Substitutions in a minibinder against GrdX

The target is the GrdX protein from the Terrabacteria group: MKRGYVIITNNPIVGGALGGKCEVIYITCTYEDILKKIRDKIHLGYRLMSHPLSGSVKPGETPYKSVMLSADANRVDMKSLSMIESAIQSCAKFNFKQDCYDGKILEDFQQVDLSLIKSGIDSAGIG

The starting minibinder is: SRTMRRLRRLEREIAGGPPELREMYRSIAADYERAARAGSPAARPYLKAALMLHRTIMRIMNF

Structure prediction before any mutation:
């Protein structure tokens, strides 16, 4: 049985790194905004295929987030809703210090996010 | 394992860094350990993420 997936990300390097393997949707937006966009997709019946806080990364610690979402839509998945609402609520609890990082540090966070989404893809075991 | 000893050694180097980033490092290292013990291909990207985050924190501490 084939199942497709898509990567939704605000990280500018993910498309170049993974676009040859899967569809990547890149959106220039904040960490919180990408989660809200994913929530909208979940309400349309798409499912989370990776945890939105993979590696227990708190939203205020990095500006970048990549999430693996099903390419097909079905009934609304309550597990996905619970997970995304918890992630969005966590954003409200933390002050993100966007002004503290120069370009070199931002590039490092981009690479960390890329490695985390690769782990999520491998862990999902798409069959 | 040698890799886990290395990761714990690197954790000590970032003791002066932001507590939230140190917590992120510990979480990724734990994910590496679980993946490595399971023989999962996810172990390699977790290791890379931990090493990159260590470098990031070191840069922040020296900034």

Every structure and every change in binding described here comes from computation, not measurement.

1. Say we engineer Pro45Asn into helix 3 of the starting binder, our first reference. Is the prediction a gain, a loss, or no real change in binding? A large gain. Like the proline, Asn45 rests against the target's Lys118 and Ser119, but it adds a hydrogen bond to Asp122, which proline cannot donate. That bond plausibly helps, although contacts also change around the binder's Met24, Ala42 and Met52. This candidate becomes the reference.

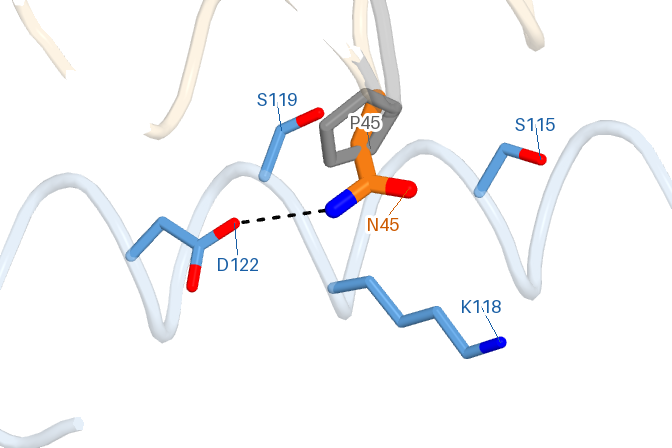
Pro45Asn, with the old side chain in gray, the new one in orange, and target Ser115, Lys118, Ser119 and Asp122 in blue. Here and below, any dashes link polar atoms that lie close in one sampled model; the text counts only contacts that most of the models share.

2. Does Met52Trp, in helix 3, affect how the binder holds the target? It seems to: predicted binding weakens sharply. Met52 lies against the target's Asp108, Gln111 and Val112, whereas the tryptophan candidate cannot be placed reliably. Its rigid double ring may be too bulky for this spot.

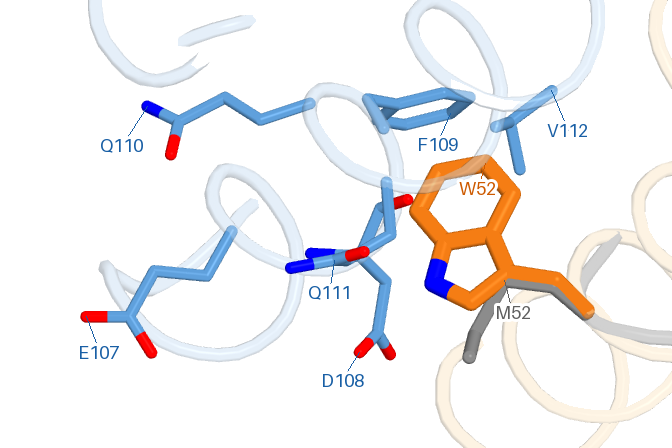
Met52Trp laid onto the earlier design's pose, with target Asp108, Gln111 and Val112.

3. Assume Arg59Val is introduced, late in helix 3. Is binding predicted to drop? Yes, steeply. Arg59 touches the target's Ile105 and forms a salt bridge with its Asp108. Valine is short and uncharged, and no dependable bound arrangement emerges with it, which suggests that the charge pair matters.

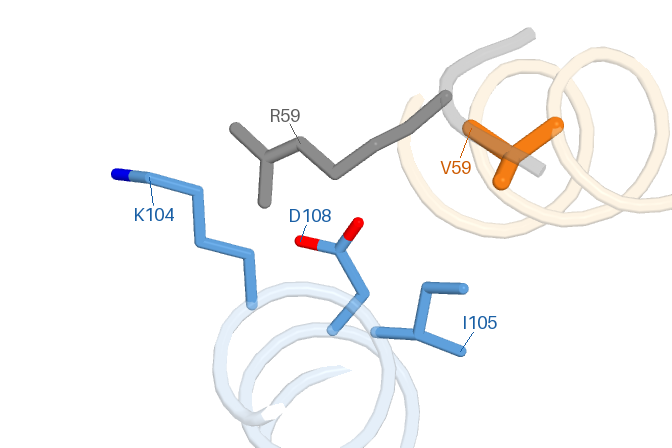
Arg59Val beside target Lys104, Ile105 and Asp108.

4. Does Met52Tyr make the binder bind better? Yes, predicted binding goes up. In helix 3, the tyrosine keeps methionine's contacts with the target's Gln111 and Val112 and gives up the one with Asp108, so the contacts alone do not explain the gain. Perhaps a single flat ring fits a surface that cannot accommodate tryptophan. Tyr52 joins Asn45 in the reference.

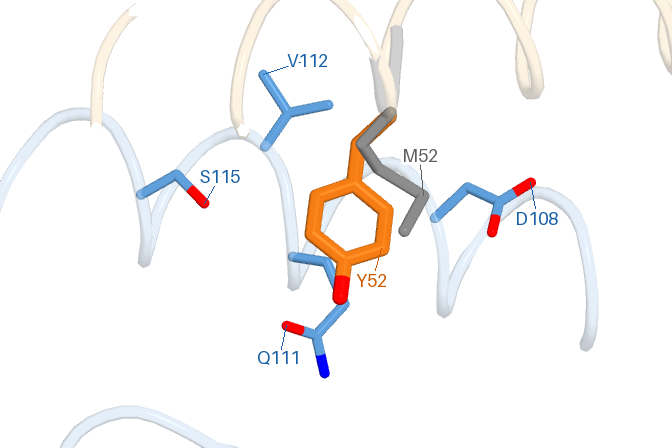
Met52Tyr beside target Asp108, Gln111, Val112 and Ser115.

5. Is the binder worse than the reference after Glu20Met, in helix 2? No, it is predicted to bind about the same. Glu20 sits against the target's Glu61. Methionine keeps that contact, removes a pairing of like charges and reaches the target's Phe94, while the binder's Met24 loses touch with target Ser56. These exchanges bring no evident benefit, and Glu20 stays.

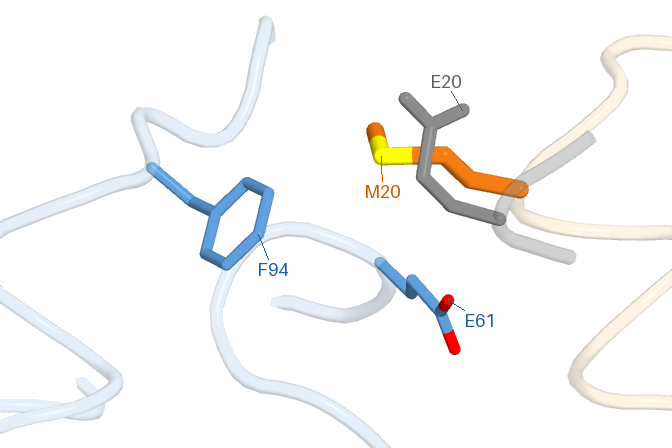
Glu20Met beside target Glu61 and Phe94.

6. Weaker or stronger: the binder with Asn45Met in helix 3? Much weaker, by prediction. Asn45 lies against the target's Lys118 and Ser119 and hydrogen bonds to Asp122, and with methionine the model finds no convincing complex. Like proline, methionine has no side-chain donor, so the polar bond looks more important than simply filling the space.

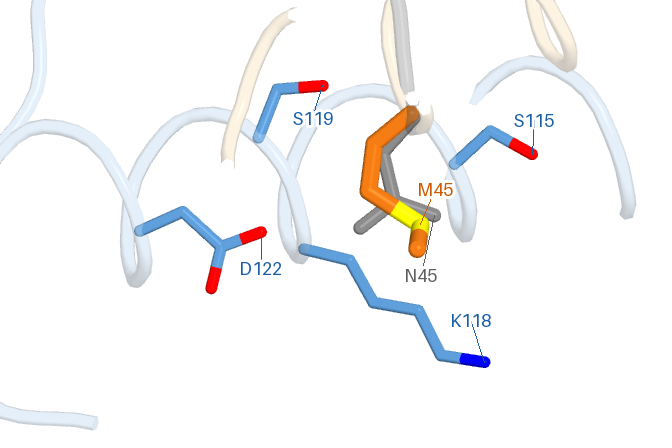
Asn45Met laid onto the earlier design's pose, with target Lys118, Ser119 and Asp122.

7. Say we put Leu21Met into helix 2. Gain, loss, or no real change? A predicted loss. Both side chains touch the target's Glu61 and Phe109, so the contacts offer no explanation. Branched leucine may fit the aromatic ring more snugly, or give up less freedom on binding than flexible methionine does.

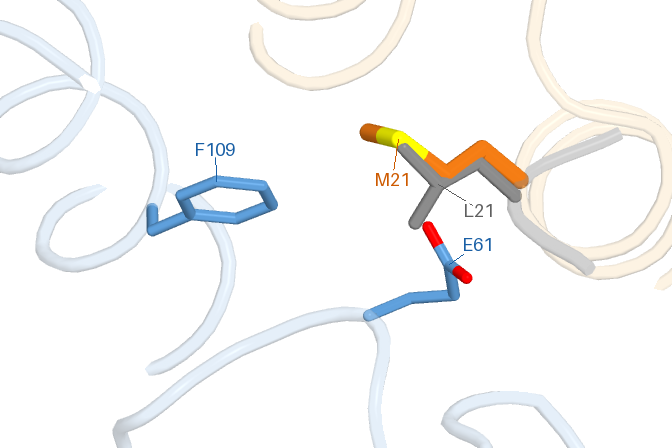
Leu21Met beside target Glu61 and Phe109.

8. Does Arg59Asn, in helix 3, affect binding? It seems to: computed binding falls a long way. Arginine reaches along the target's Ile105 to pair with its Asp108, while the asparagine candidate has no trustworthy placement. Being polar is apparently not enough here, as asparagine lacks both the reach and the positive charge.

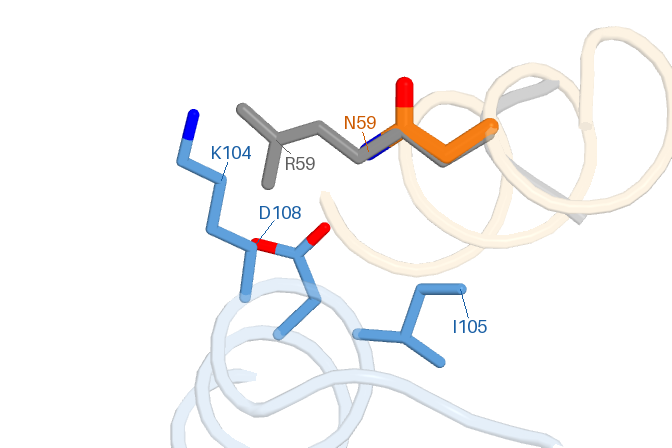
Arg59Asn laid onto the earlier design's pose, with target Lys104, Ile105 and Asp108.

9. Assume Thr56Ala is introduced in helix 3. Is binding predicted to drop? No, it is predicted to rise. Alanine meets the target's Asp108 and Phe109, just as threonine does. Nearby, binder Arg55 now leans on Asp108, and binder Arg59 trades its packing against Asp108 for contact with target Lys104 and a hydrogen bond to that residue's backbone, keeping its salt bridge. Binder Phe63 loses touch with target Ile105. A smaller residue that favors helices may let its neighbors settle better. Ala56 is carried into the reference.

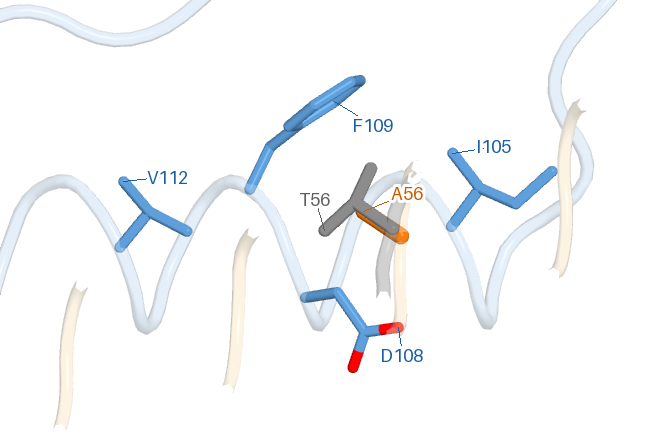
Thr56Ala beside target Ile105, Asp108, Phe109 and Val112.

10. Does Ala49Asp, in the middle of helix 3, improve binding? No, predicted binding is far worse. Alanine's methyl group sits against the target's Leu116, and with aspartate no reliable complex is found. The likely cost is pressing a larger, charged group against a hydrophobic side chain, where it sheds water and gets little in return.

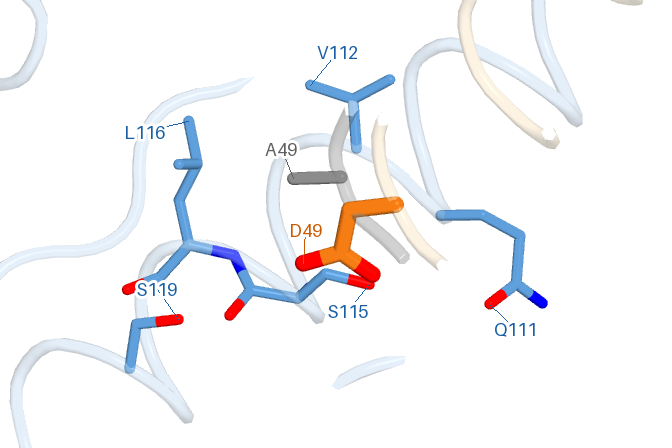
Ala49Asp laid onto the earlier design's pose, with target Val112, Ser115 and Leu116.

11. Is the binder worse than the reference after Lys48Asn, in helix 3? No, modelled binding is about the same. Lysine and asparagine each only graze the target's Ser115. Although it adjoins Ala49 in the binder, this position seems to contribute little to the interface. The reference keeps Lys48.

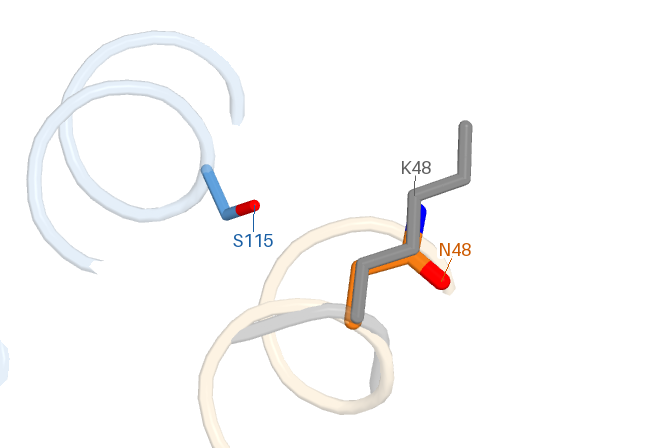
Lys48Asn beside target Ser115.

12. Weaker or stronger: the binder with Met24Trp in helix 2? Weaker, the prediction says. Met24 touches the target's Val57 and Thr62. Tryptophan spreads over target Gly55, Ser56, Thr62 and Val112 and hydrogen bonds to the Gly55 backbone, and binder Ala42 gains a backbone hydrogen bond to target Ser119. However, binder Glu20 and Leu21 both come away from target Glu61, and Leu21 also leaves target Phe109. The large ring appears to win its contacts at its neighbors' expense.

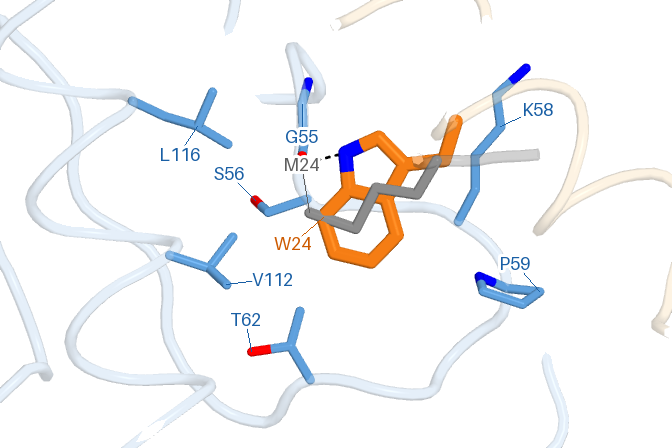
Met24Trp beside target Gly55, Ser56, Thr62 and Val112.

13. Say we engineer Arg59Lys into helix 3. Gain, loss, or no real change? No real change is predicted. Lysine loses arginine's contact and backbone hydrogen bond with the target's Lys104, but it still touches Ile105 and forms the salt bridge with Asp108. Set beside valine and asparagine, this points to a long, positive side chain as the requirement. Arg59 stays in the reference.

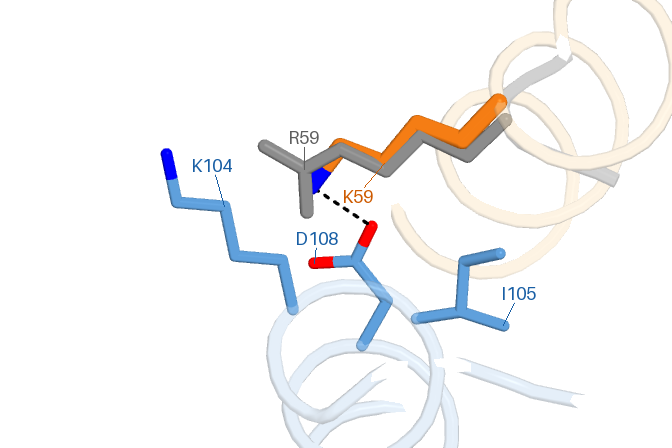
Arg59Lys beside target Lys104, Ile105 and Asp108.

14. Does Asn45His, in helix 3, affect predicted binding? It doesn't appear to. Histidine reproduces asparagine's contacts with the target's Lys118 and Ser119 and its hydrogen bond to Asp122. Differently shaped residues that make this bond fare alike, while proline and methionine fare much worse, which strengthens the case for the bond. Asn45 is retained.

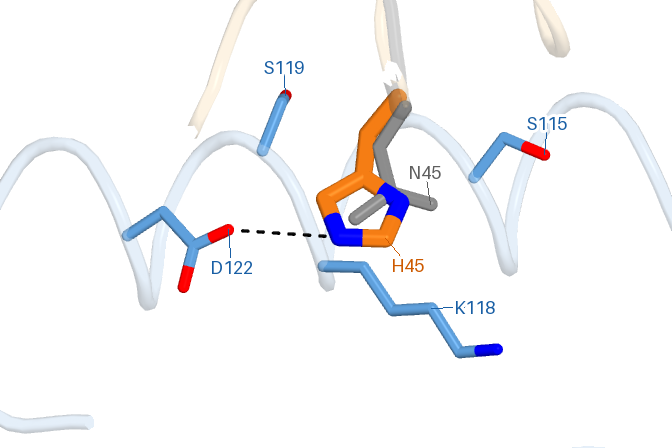
Asn45His beside target Lys118, Ser119 and Asp122.

15. Assume Leu53Lys is introduced in the binder's helix 3. Is binding predicted to drop? Yes, and by a lot. The leucine only brushes the target's Phe109 and Val112, yet the lysine candidate cannot be positioned with any certainty. Such light contacts hardly account for the loss. Possibly the leucine occupies a close, nonpolar space where a charge is costly, or helps support the binder's own fold.

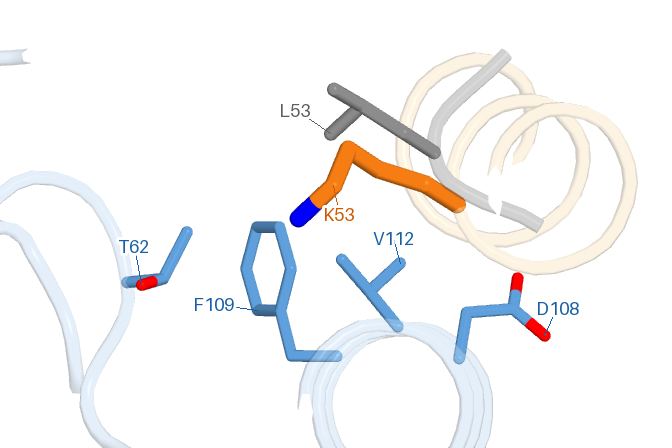
Leu53Lys laid onto the earlier design's pose, with target Thr62, Phe109 and Val112.

16. Does Arg59Glu, in helix 3, make for tighter binding? No, computed binding is far weaker. The contacts with the target's Lys104, Ile105 and Asp108 disappear, and the binder sits differently. Glu59 now touches the target's Leu53 and Gly55 and hydrogen bonds to the backbone of its Ser54 and Gly55, while binder Ala56 parts from Asp108. Repulsion from that aspartate is the probable cause, and the new bonds do not seem to compensate.

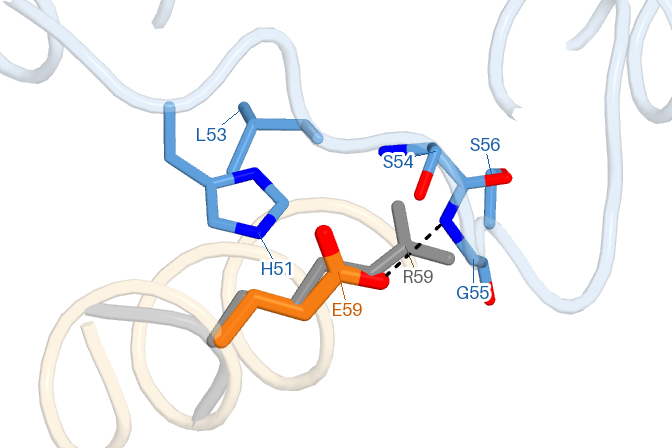
Arg59Glu, with the old binder laid onto the new pose, near target Leu53, Ser54 and Gly55.

17. Is the binder worse than the reference after Leu53Phe, in its helix 3? Yes, it is predicted to bind much worse. Leucine's light touch on the target's Phe109 and Val112 gives way to no lasting contact, and the binder moves. In helix 2, Glu20, Leu21 and Met24 lose target Glu61, Phe109 and Thr62, respectively. Since both lysine and a nonpolar ring do badly, leucine's shape probably matters as well as its hydrophobicity.

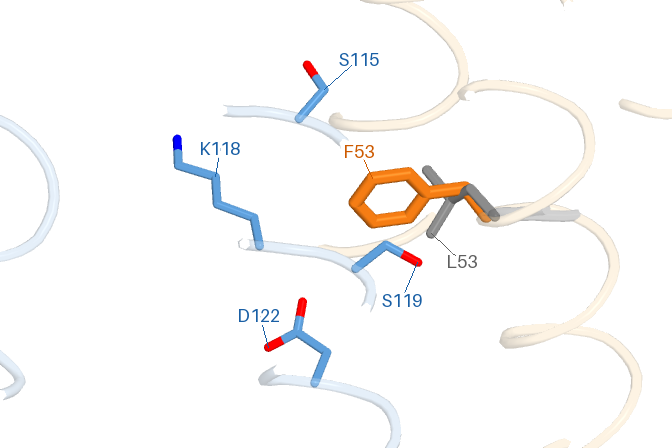
Leu53Phe, with the old binder laid onto the new pose, and target Ser115, Lys118, Ser119 and Asp122.

18. Weaker or stronger: the binder with Pro18Val, in the loop before helix 2? Neither, as predicted binding stays about level. Proline has no consistent contact with the target, and valine only just reaches the target's Glu61. There seems to be little to gain or lose at this edge, and Pro18 remains.

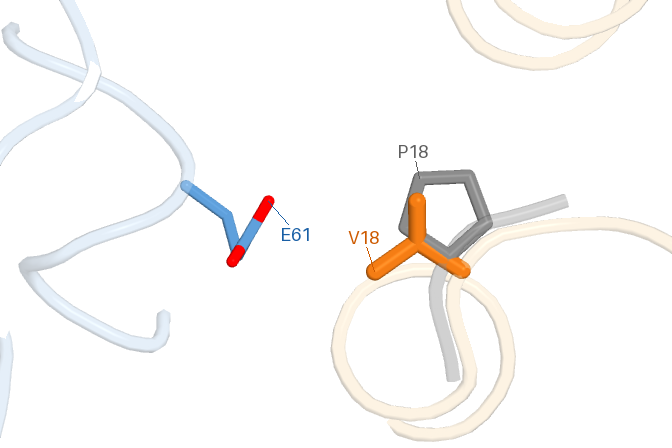
Pro18Val beside target Glu61.

19. Say we put Ile60Glu near the end of helix 3. Gain, loss, or no real change? A predicted loss. Isoleucine lies against the target's Tyr101 and Ile105, whereas glutamate keeps only Tyr101. A carboxylate is presumably a poorer cover for this nonpolar patch than a branched hydrocarbon, and the reference keeps Ile60.

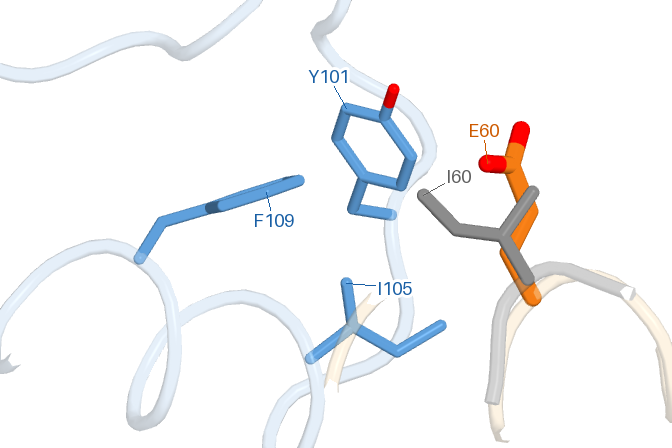
Ile60Glu beside target Tyr101, Ile105 and Phe109.

The best design overall is candidate 9, which carries Pro45Asn/Met52Tyr/Thr56Ala. It is predicted to bind far better than the start, and its interface is modelled with confidence.

Its sequence is: SRTMRRLRRLEREIAGGPPELREMYRSIAADYERAARAGSPAARNYLKAALYLHRAIMRIMNF

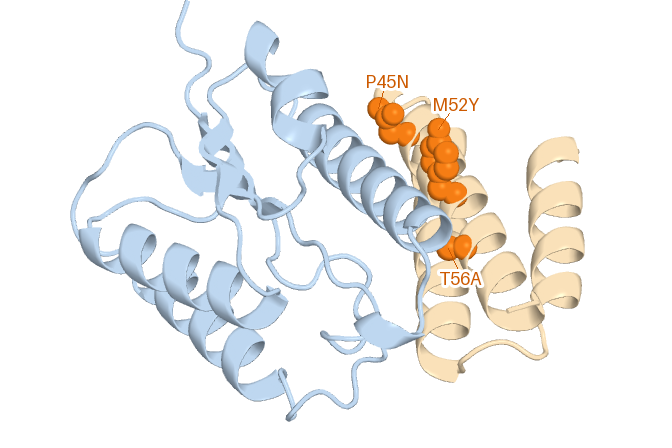
The whole final complex, with the target in pale blue, the binder in pale orange and the side chains of Pro45Asn/Met52Tyr/Thr56Ala as orange spheres.

So what does GrdX want from a binder? The predictions favor a helix 3 that runs along the target's helical stretch from Lys104 to Asp122, with a polar anchor near each end. At binder position 45 they favor a hydrogen bond donor, asparagine or histidine, for target Asp122. At binder position 59 they favor a long positive side chain, arginine or lysine, for target Asp108, which also pairs with binder Arg55.

Between the anchors, fit appears to count most: alanine at binder position 49 against target Leu116, tyrosine at 52 against target Gln111 and Val112, leucine at 53 despite its faint contacts, and alanine at 56 against target Asp108 and Phe109. The binder's nonpolar Leu21, Met24 and Ile60 extend the interface and are each favored over the alternative tried, while its positions 18, 20 and 48 seem indifferent to the substitutions made.

In the binder, the predictions argue against proline or methionine at 45, a short neutral or an acidic residue at 59, and acids at 49 or 60. They also disfavor lysine or phenylalanine at 53, methionine at 21, and tryptophan at 24 or 52, even where the larger side chain makes new contacts of its own.